# Substitutions in a nanobody against a VRR-NUC domain-containing protein

The target is a VRR-NUC domain-containing protein from Thermaceae.

Target sequence: MPGAMDIHSFRRRLAEAMSEAEIQQGIVRYLRATGWVVLEIKGNARRGGTVFQTKGIPDLYAVRKGRSLWLEVKRPGQRPRPEQEALHERLRQEGCEVHVIDGVEALERLL

Starting nanobody, numbered sequentially along the chain: DVQLQASGGGSVQAGGSLRLSCVASQNISGIPLLGWYRQVPGSQRERVALIFQGSNFYAGSVEGRFTISRDNAKNSIYLQMNNLKPEDSAVYYCRALSIRDYWGQGTQVTVSS

Co-folded model of the target and the binder:
Amino acid sequence: MPGAMDIHSFRRRLAEAMSEAEIQQGIVRYLRATGWVVLEIKGNARRGGTVFQTKGIPDLYAVRKGRSLWLEVKRPGQRPRPEQEALHERLRQEGCEVHVIDGVEALERLL
Amino acid sequence: DVQLQASGGGSVQAGGSLRLSCVASQNISGIPLLGWYRQVPGSQRERVALIFQGSNFYAGSVEGRFTISRDNAKNSIYLQMNNLKPEDSAVYYCRALSIRDYWGQGTQVTVSS
């Protein structure tokens, strides 16, 4: 019987099993399958950019029936960087929904 | 504690199908990551399919051919394998990763040309 690992080791093992990109793909598939318009924010370096050059922009913007969500995707146990946290807070002050999620179940709890 | 019992392996001709089952001794509904891995002698185990927070993920080599699923009432994880190829031959292991990392004993899949 394997011993229980500490929370840090457990989170590391989850992160080894799943990439952030894979988690994001699952979230996008779920949102689209359930009727959301999803904009993936690609970052400023690529210039195919539909939206922004601003540091800290969340990974996804999703819209359905008058509700909009900024979604920052992280692997389990990871937190937003300071510039992300600062922008998230400013967006919330302006009345936006901004959420940090690590999977579809976390997203479902918002909906 | 959780013990995982894998079954459903066997020999099949290329193009055939098999369904693997993995029965847990306890409730799996709170476990963050469930999956199937496979191993060929002399190599490390490789990821085949995972369920993570309600989403399914597949290795590129099996996408479109394999389907992972779960049945919480039966405490079971399944892998439906269709259109099998000789390169799918391996021992398949189920996994349940929580604060404890459980593996099944493996079930052999052999696909003949």
């Amino acid at each position: 019987m394997p011993g229980a690992m500490d929370i840090h080791s457990f989170r590391r093992r989850l992160a080894e099993a799943m990439s952030e990109a894979e988690i994001q793909q699952g979230i996008v598939r779920y949102l689209r399958a359930t009727g959301w318009v999803v904009l993936e924010i690609k970052g400023n370096a690529r210039r195919g950019g539909t939206v922004f050059q601003t540091k800290g922009i969340p990974d996804l913007y999703a819209v359905r029936k008058g509700r909009s969500l900024w979604l920052e995707v992280k692997r389990p146990g990871q937190r937003p960087r300071p510039e992300q946290e600062a922008l998230h807070e400013r967006l919330r002050q302006e009345g936006c929904e901004v959420h940090v999620i690590d999977g579809v179940e976390a997203l479902e709890r918002l909906l | 504690d959780v013990q995982l019992q894998a079954s459903g392996g066997g020999s099949v001709q290329a193009g055939g199908s098999l369904r693997l089952s993995c029965v847990a001794s306890q409730n799996i509904s709170g476990i963050p990551l469930l999956g199937w891995y496979r191993q060929v002698p002399g190599s490390q185990r490789e990821r085949v399919a995972l369920i993570f927070q309600g989403s399914n993920f597949y290795a590129g080599s099996v996408e479109g051919r394999f389907t992972i699923s779960r049945d919480n009432a039966k405490n079971s994880i399944y892998l439906q394998m269709n259109n099998l190829k000789p390169e799918d031959s391996a021992v398949y292991y189920c996994r349940a990763l929580s604060i404890r990392d459980y593996w099944g004993q493996g079930t052999q899949v052999t696909v003949s040309s």

Every structure and outcome here reflects a prediction model's view of the interface, and none is a laboratory measurement.

## 1. Q53E, L97Y and S98V

In the binder's CDR2, Q53 packs against target G103 and E105 and hydrogen-bonds to D102, E105 and A106. In CDR3, L97 rests on target F10, R13 and L14, while S98 grazes M5 and F10.

According to the prediction, these substitutions make the binder worse at holding the target. No reliable pose emerges, and the loss cannot be assigned to any one change. The starting design remains the current lead.

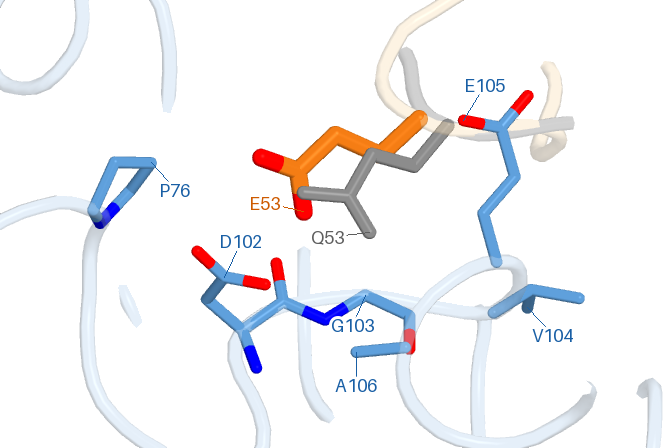
Q53E overlaid on the earlier pose near target D102 to A106, with the old side chain gray, the new one orange and target residues blue. In every panel, a dashed line is a polar contact in that particular model; the text follows the consensus of the predictions, so the two can differ.

## 2. L97R

This variant changes only L97, the binder leucine lying against target F10, R13 and L14.

Its affinity is estimated to be far lower than the current lead's, and the model cannot place it with confidence. Arginine probably suits this site poorly, bringing a charge to a largely hydrophobic patch beside the target's own positive R13.

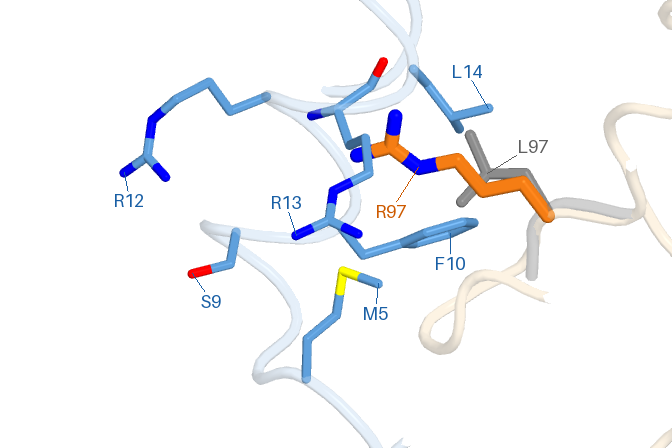
L97R overlaid on the earlier pose near target F10, R13 and L14.

## 3. L33P, Q53P and Y102L

Binder L33, in CDR1, packs on target L14 and M18. Q53 hydrogen-bonds along the target's D102 to A106 stretch, and binder Y102 touches target P2.

All told, the variant is predicted to bind much more weakly, with no dependable pose. Proline restricts the backbone and lacks an amide hydrogen, so either loop could be distorted, though the individual effects are unresolved.

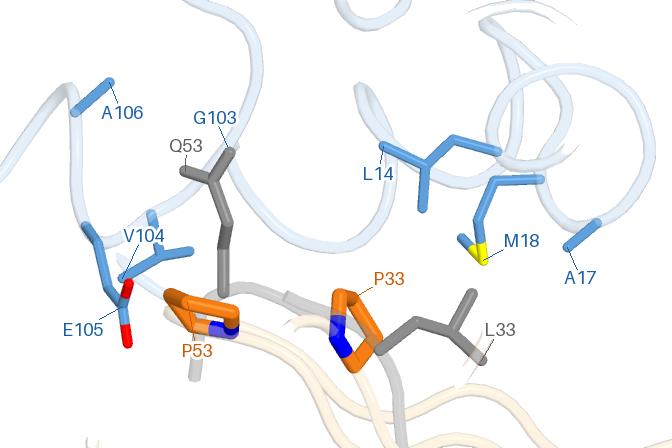
Q53P and L33P overlaid on the earlier pose near target L14, M18 and G103 to A106.

## 4. F57N

The ring of binder F57, in CDR2, covers target M18, E22, I23 and G26.

In the model, F57N weakens the binder's hold and leaves its position uncertain. A small, polar asparagine is probably a poor replacement for the nonpolar surface covering M18 and the adjoining helix.

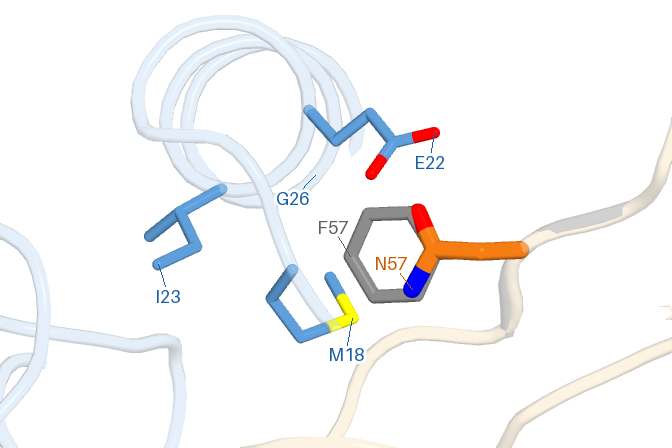
F57N overlaid on the earlier pose near target M18, E22, I23 and G26.

## 5. Q53E

Here Q53E comes alone, replacing the glutamine that packs on target G103 and E105 and hydrogen-bonds to D102, E105 and A106.

The estimated affinity is higher, and this variant becomes the current lead. E53 packs on target G103 and V104 and hydrogen-bonds to the backbone of V104 and E105. Binder S55 gains a hydrogen bond to target R29 and F57 reaches target Q25, while I99 loses its packing on target F10.

Backbone amides are good partners for a carboxylate, which may outweigh repulsion from the nearby E105 side chain. The first variant's loss therefore probably involves L97Y, S98V or both.

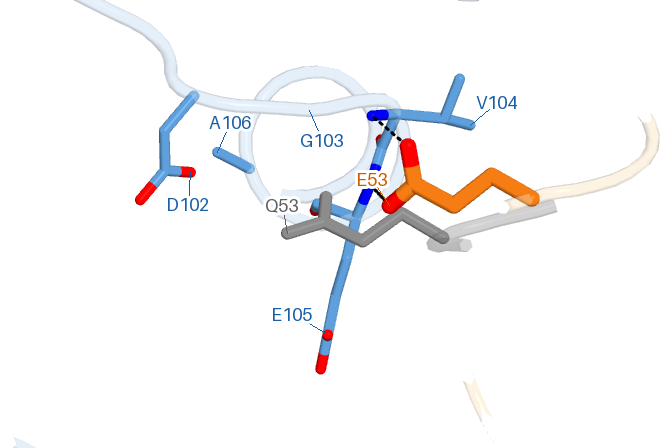
Q53E beside target G103, V104 and E105.

## 6. L50V, F57L and D101G

Binder L50 only brushes target A17 and M18. F57 now packs on target M18, E22 and Q25, and D101, in CDR3, forms a salt bridge with target R13.

Overall, predicted binding is much weaker, and no clear pose is found. All three side chains shrink and the salt bridge becomes impossible, but their shares of the damage cannot be separated.

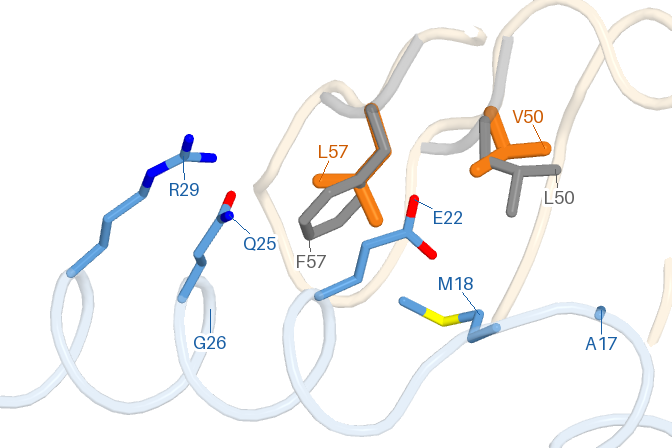
F57L and L50V overlaid on the earlier pose near target A17, M18, E22 and Q25.

## 7. S98A

Binder S98 makes only glancing contact with target M5 and F10.

The prediction has S98A holding the target less well than the current lead. Alanine keeps those light contacts, and F57 loses its packing on target Q25. That hardly explains the result, although the serine hydroxyl might help shape CDR3.

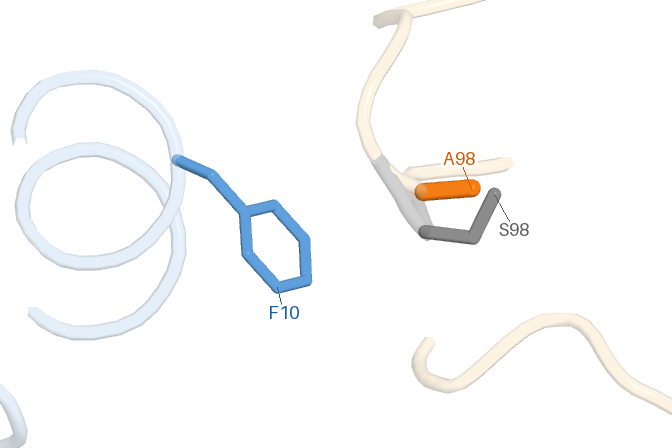
S98A beside target F10.

## 8. F52Y, E53W and R100G

Binder F52 packs on target L14 and M18, and E53 sits against target G103 and V104, close to E105. R100 lies along target G3 and A4 and hydrogen-bonds to the P2 backbone.

Affinity is estimated to be far higher, making this the current lead. Y52 keeps the phenylalanine's contacts, extends to target G26, V104 and E105, and hydrogen-bonds to E105 and the V104 backbone. W53 packs on target Y30, V104 and E105 and also hydrogen-bonds to E105. G100 hardly touches the target. Binder L33 and L97 lose their packing on target L14, and S55 loses its bond to target R29.

The aromatic pair plausibly drives the gain by burying more surface and replacing a like-charge encounter at E105 with hydrogen bonds, but none of the three substitutions is isolated.

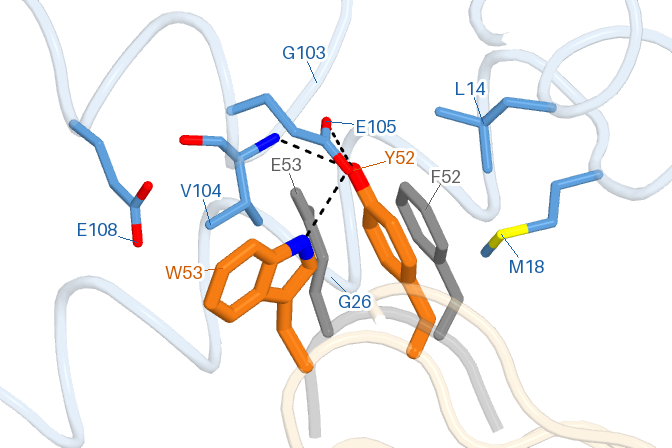
F52Y and E53W among target L14, M18, G26, V104 and E105.

## 9. Y52E

Binder Y52 spans target L14, M18, G26, V104 and E105, hydrogen-bonding to the last two.

Y52E is expected to bind much more weakly, and the model settles on no pose. The likely reason is that glutamate removes the ring from a largely nonpolar site and brings a negative charge toward target E105.

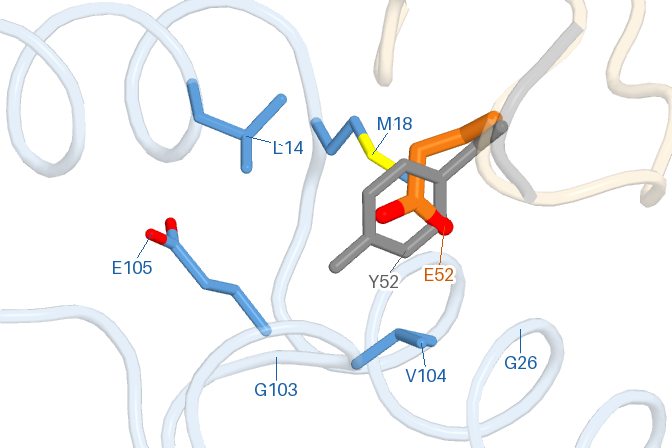
Y52E overlaid on the earlier pose near target L14, M18, V104 and E105.

## 10. F57L

This variant replaces only F57, the binder ring resting on target M18, E22 and Q25.

According to the prediction, F57L makes the binder far worse at holding the target. Leucine keeps E22 and Q25 but loses M18. Binder Y52 also loses its packing on target E105, and W53 its packing on target Y30. New contacts from binder Y37 to the target's A17 backbone and from L97 to target L14 evidently do not compensate. Coverage of M18 may help keep CDR2 seated.

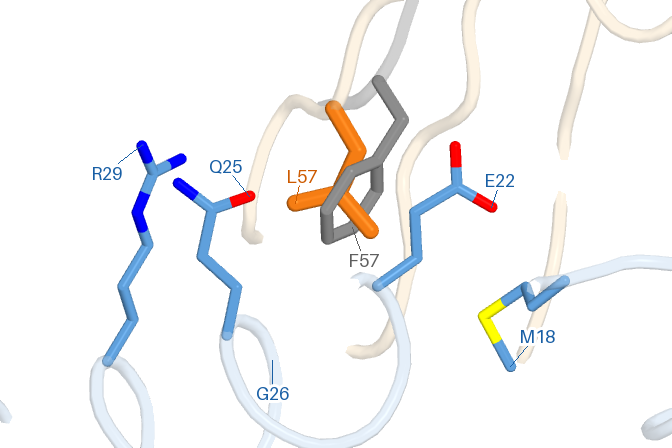
F57L beside target M18, E22 and Q25.

## 11. S98V, D101E and Y102Q

Within the binder's CDR3, S98 grazes target M5 and F10, and Y102 grazes target G3. D101 packs on target M5 and R13 and forms a salt bridge with R13.

Estimated affinity falls below the current lead's. E101 preserves the salt bridge but leaves M5, V98 only brushes M5, and Q102 has no consistent contact. Binder I99 also loses its backbone hydrogen bond with target M5. A looser fit along the target's N-terminal segment may be responsible, though no single substitution can be blamed.

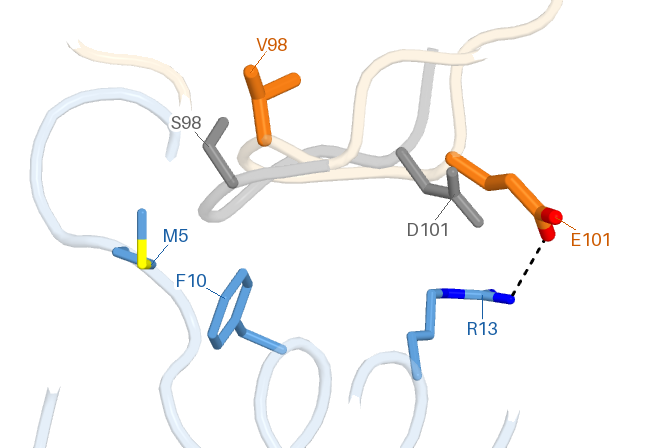
D101E and S98V near target M5, F10 and R13.

## 12. G54Y

Binder G54, next to W53 in CDR2, makes no lasting contact with the target.

All told, G54Y is predicted to bind more strongly, and it becomes the current lead. The new ring packs on target Y30 and A33, while W53 gives up its packing on target E105 but keeps the hydrogen bond. The gain probably comes from covering helix surface that glycine cannot reach.

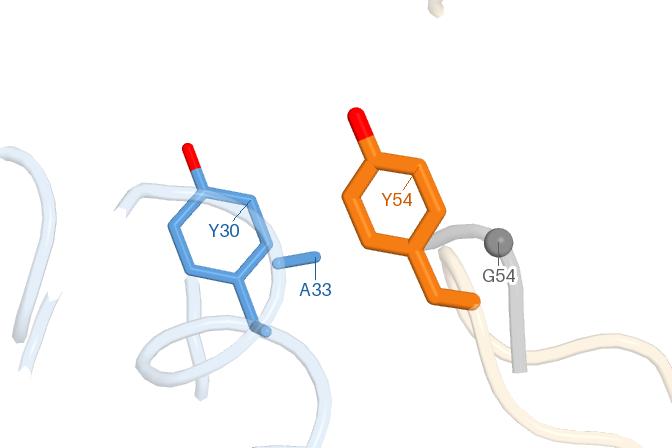
G54Y beside target Y30 and A33.

## 13. Y52K, N56L and D101E

Binder Y52 bridges the target's L14 and M18 patch to V104 and E105. N56 has no stable target contact, and D101 packs on target R13.

The computed hold on the target is far poorer, with no trustworthy pose. Lysine could in principle pair with E105, but it cannot reproduce the ring's packing. That is a plausible cause, although the other substitutions may contribute.

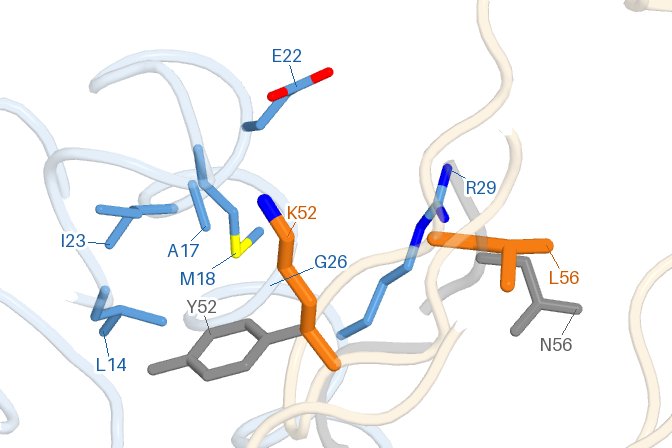
Y52K and N56L overlaid on the earlier pose near target L14, M18, G26 and R29.

## 14. Y54F

Binder Y54 lies against target Y30 and A33, and this substitution removes only its hydroxyl.

Affinity is estimated to be close to that of the current lead, which keeps its tyrosine. F54 packs on the same residues, suggesting that the ring does the work here.

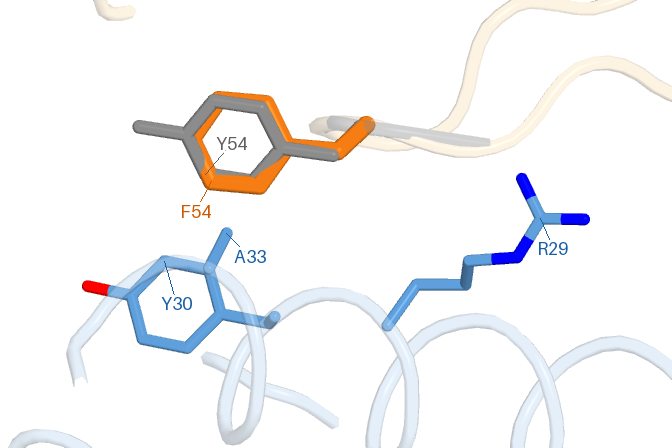
Y54F beside target R29, Y30 and A33.

## 15. Y52N, Y54D and D101E

Binder Y52 occupies the site between target M18 and V104, Y54 covers target Y30 and A33, and D101 rests on target R13.

Taken together, the changes give much weaker predicted binding and no well-defined pose. Exchanging both rings for short polar side chains probably strips away much of CDR2's packing, though the effect of each substitution is unknown.

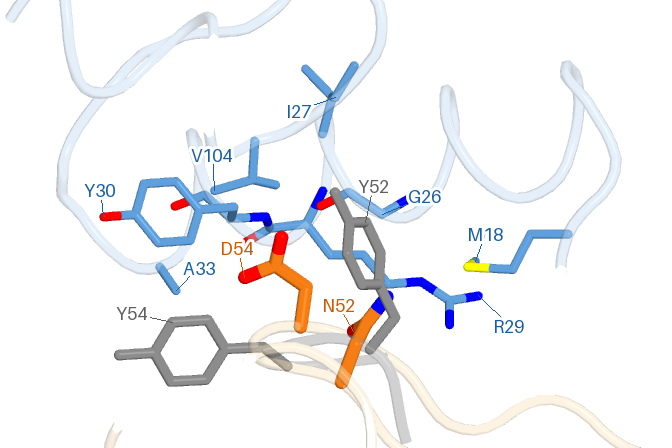
Y52N and Y54D overlaid on the earlier pose near target M18, Y30, A33 and V104.

## 16. G100Q

Binder G100, in CDR3, has no persistent contact with the target in the current lead.

In the prediction, G100Q leaves the binder about as good at holding the target, and glycine is retained. Glutamine merely brushes target M5, so it seems to add little to the interface.

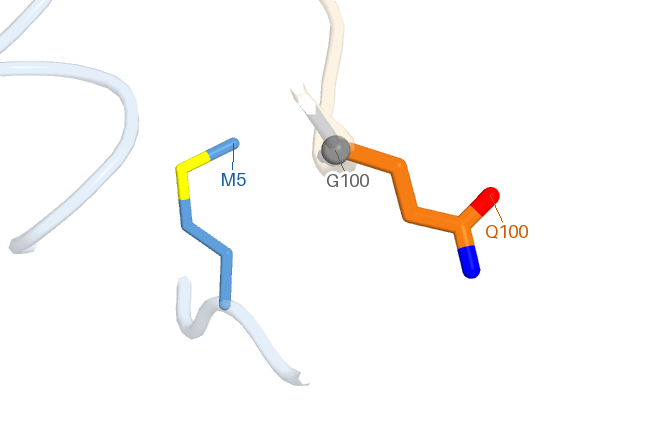
G100Q beside target M5.

## 17. F57I

Isoleucine replaces the binder phenylalanine that packs on target M18, E22 and Q25.

Predicted affinity is about the same, so the current lead stands. I57 loses Q25 but keeps M18 and E22. Binder L33 and L97 regain target L14 and L50 packs on target A17, while Y52 loses its packing on target E105.

Unlike leucine, isoleucine preserves the M18 contact, suggesting that this matters more than aromaticity. The comparison is imperfect, because the leucine variant lacks Y54.

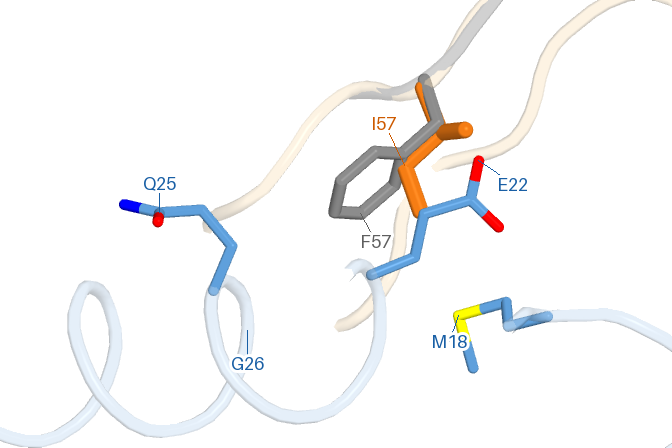
F57I beside target M18, E22 and Q25.

## What this target wants from a binder

The best design overall is variant 12, which differs from the start by F52Y, Q53W, G54Y and R100G. Its modelled interface is confident, and its predicted binding is far stronger than the starting nanobody's.

Final sequence: DVQLQASGGGSVQAGGSLRLSCVASQNISGIPLLGWYRQVPGSQRERVALIYWYSNFYAGSVEGRFTISRDNAKNSIYLQMNNLKPEDSAVYYCRALSIGDYWGQGTQVTVSS

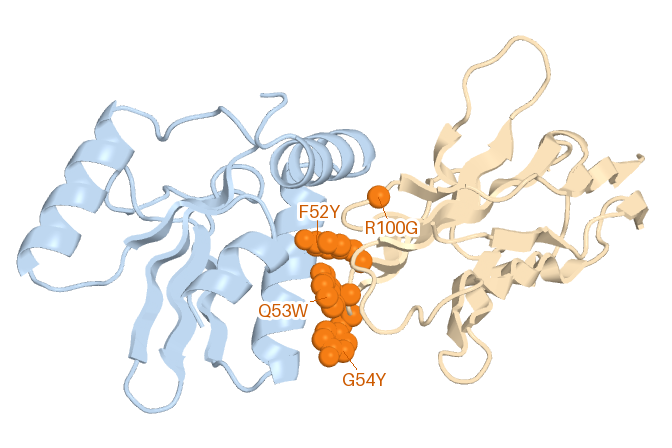
The final complex, with the target pale blue, the binder pale orange and side chains that differ from the start as orange spheres.

The predictions favor an aromatic CDR2. Tyrosine at binder position 52 packs between target L14, M18 and V104 while hydrogen-bonding to E105 and the V104 backbone. Tryptophan at 53 covers target Y30 and V104 and also bonds to E105. Position 54 takes tyrosine or phenylalanine against target Y30 and A33. Position 57 appears to need a hydrophobic side chain that reaches target M18, as phenylalanine and isoleucine do.

Around this core, binder P32 and L33 cover target F10 and M18, and L97 packs on target F10 and R13. Framework R47 forms a salt bridge with target E22 and bonds to the A17 backbone, while D101 rests on target R13. Of these, only L97 is varied alone. Serine is preferred to alanine at binder position 98, whereas 100 accepts glycine or glutamine.

The substitutions to avoid are glutamate at 52, arginine at 97, and asparagine or leucine at 57. Prolines at 33 and 53, lysine or asparagine at 52 and aspartate at 54 are also suspect, although they appear only alongside other changes.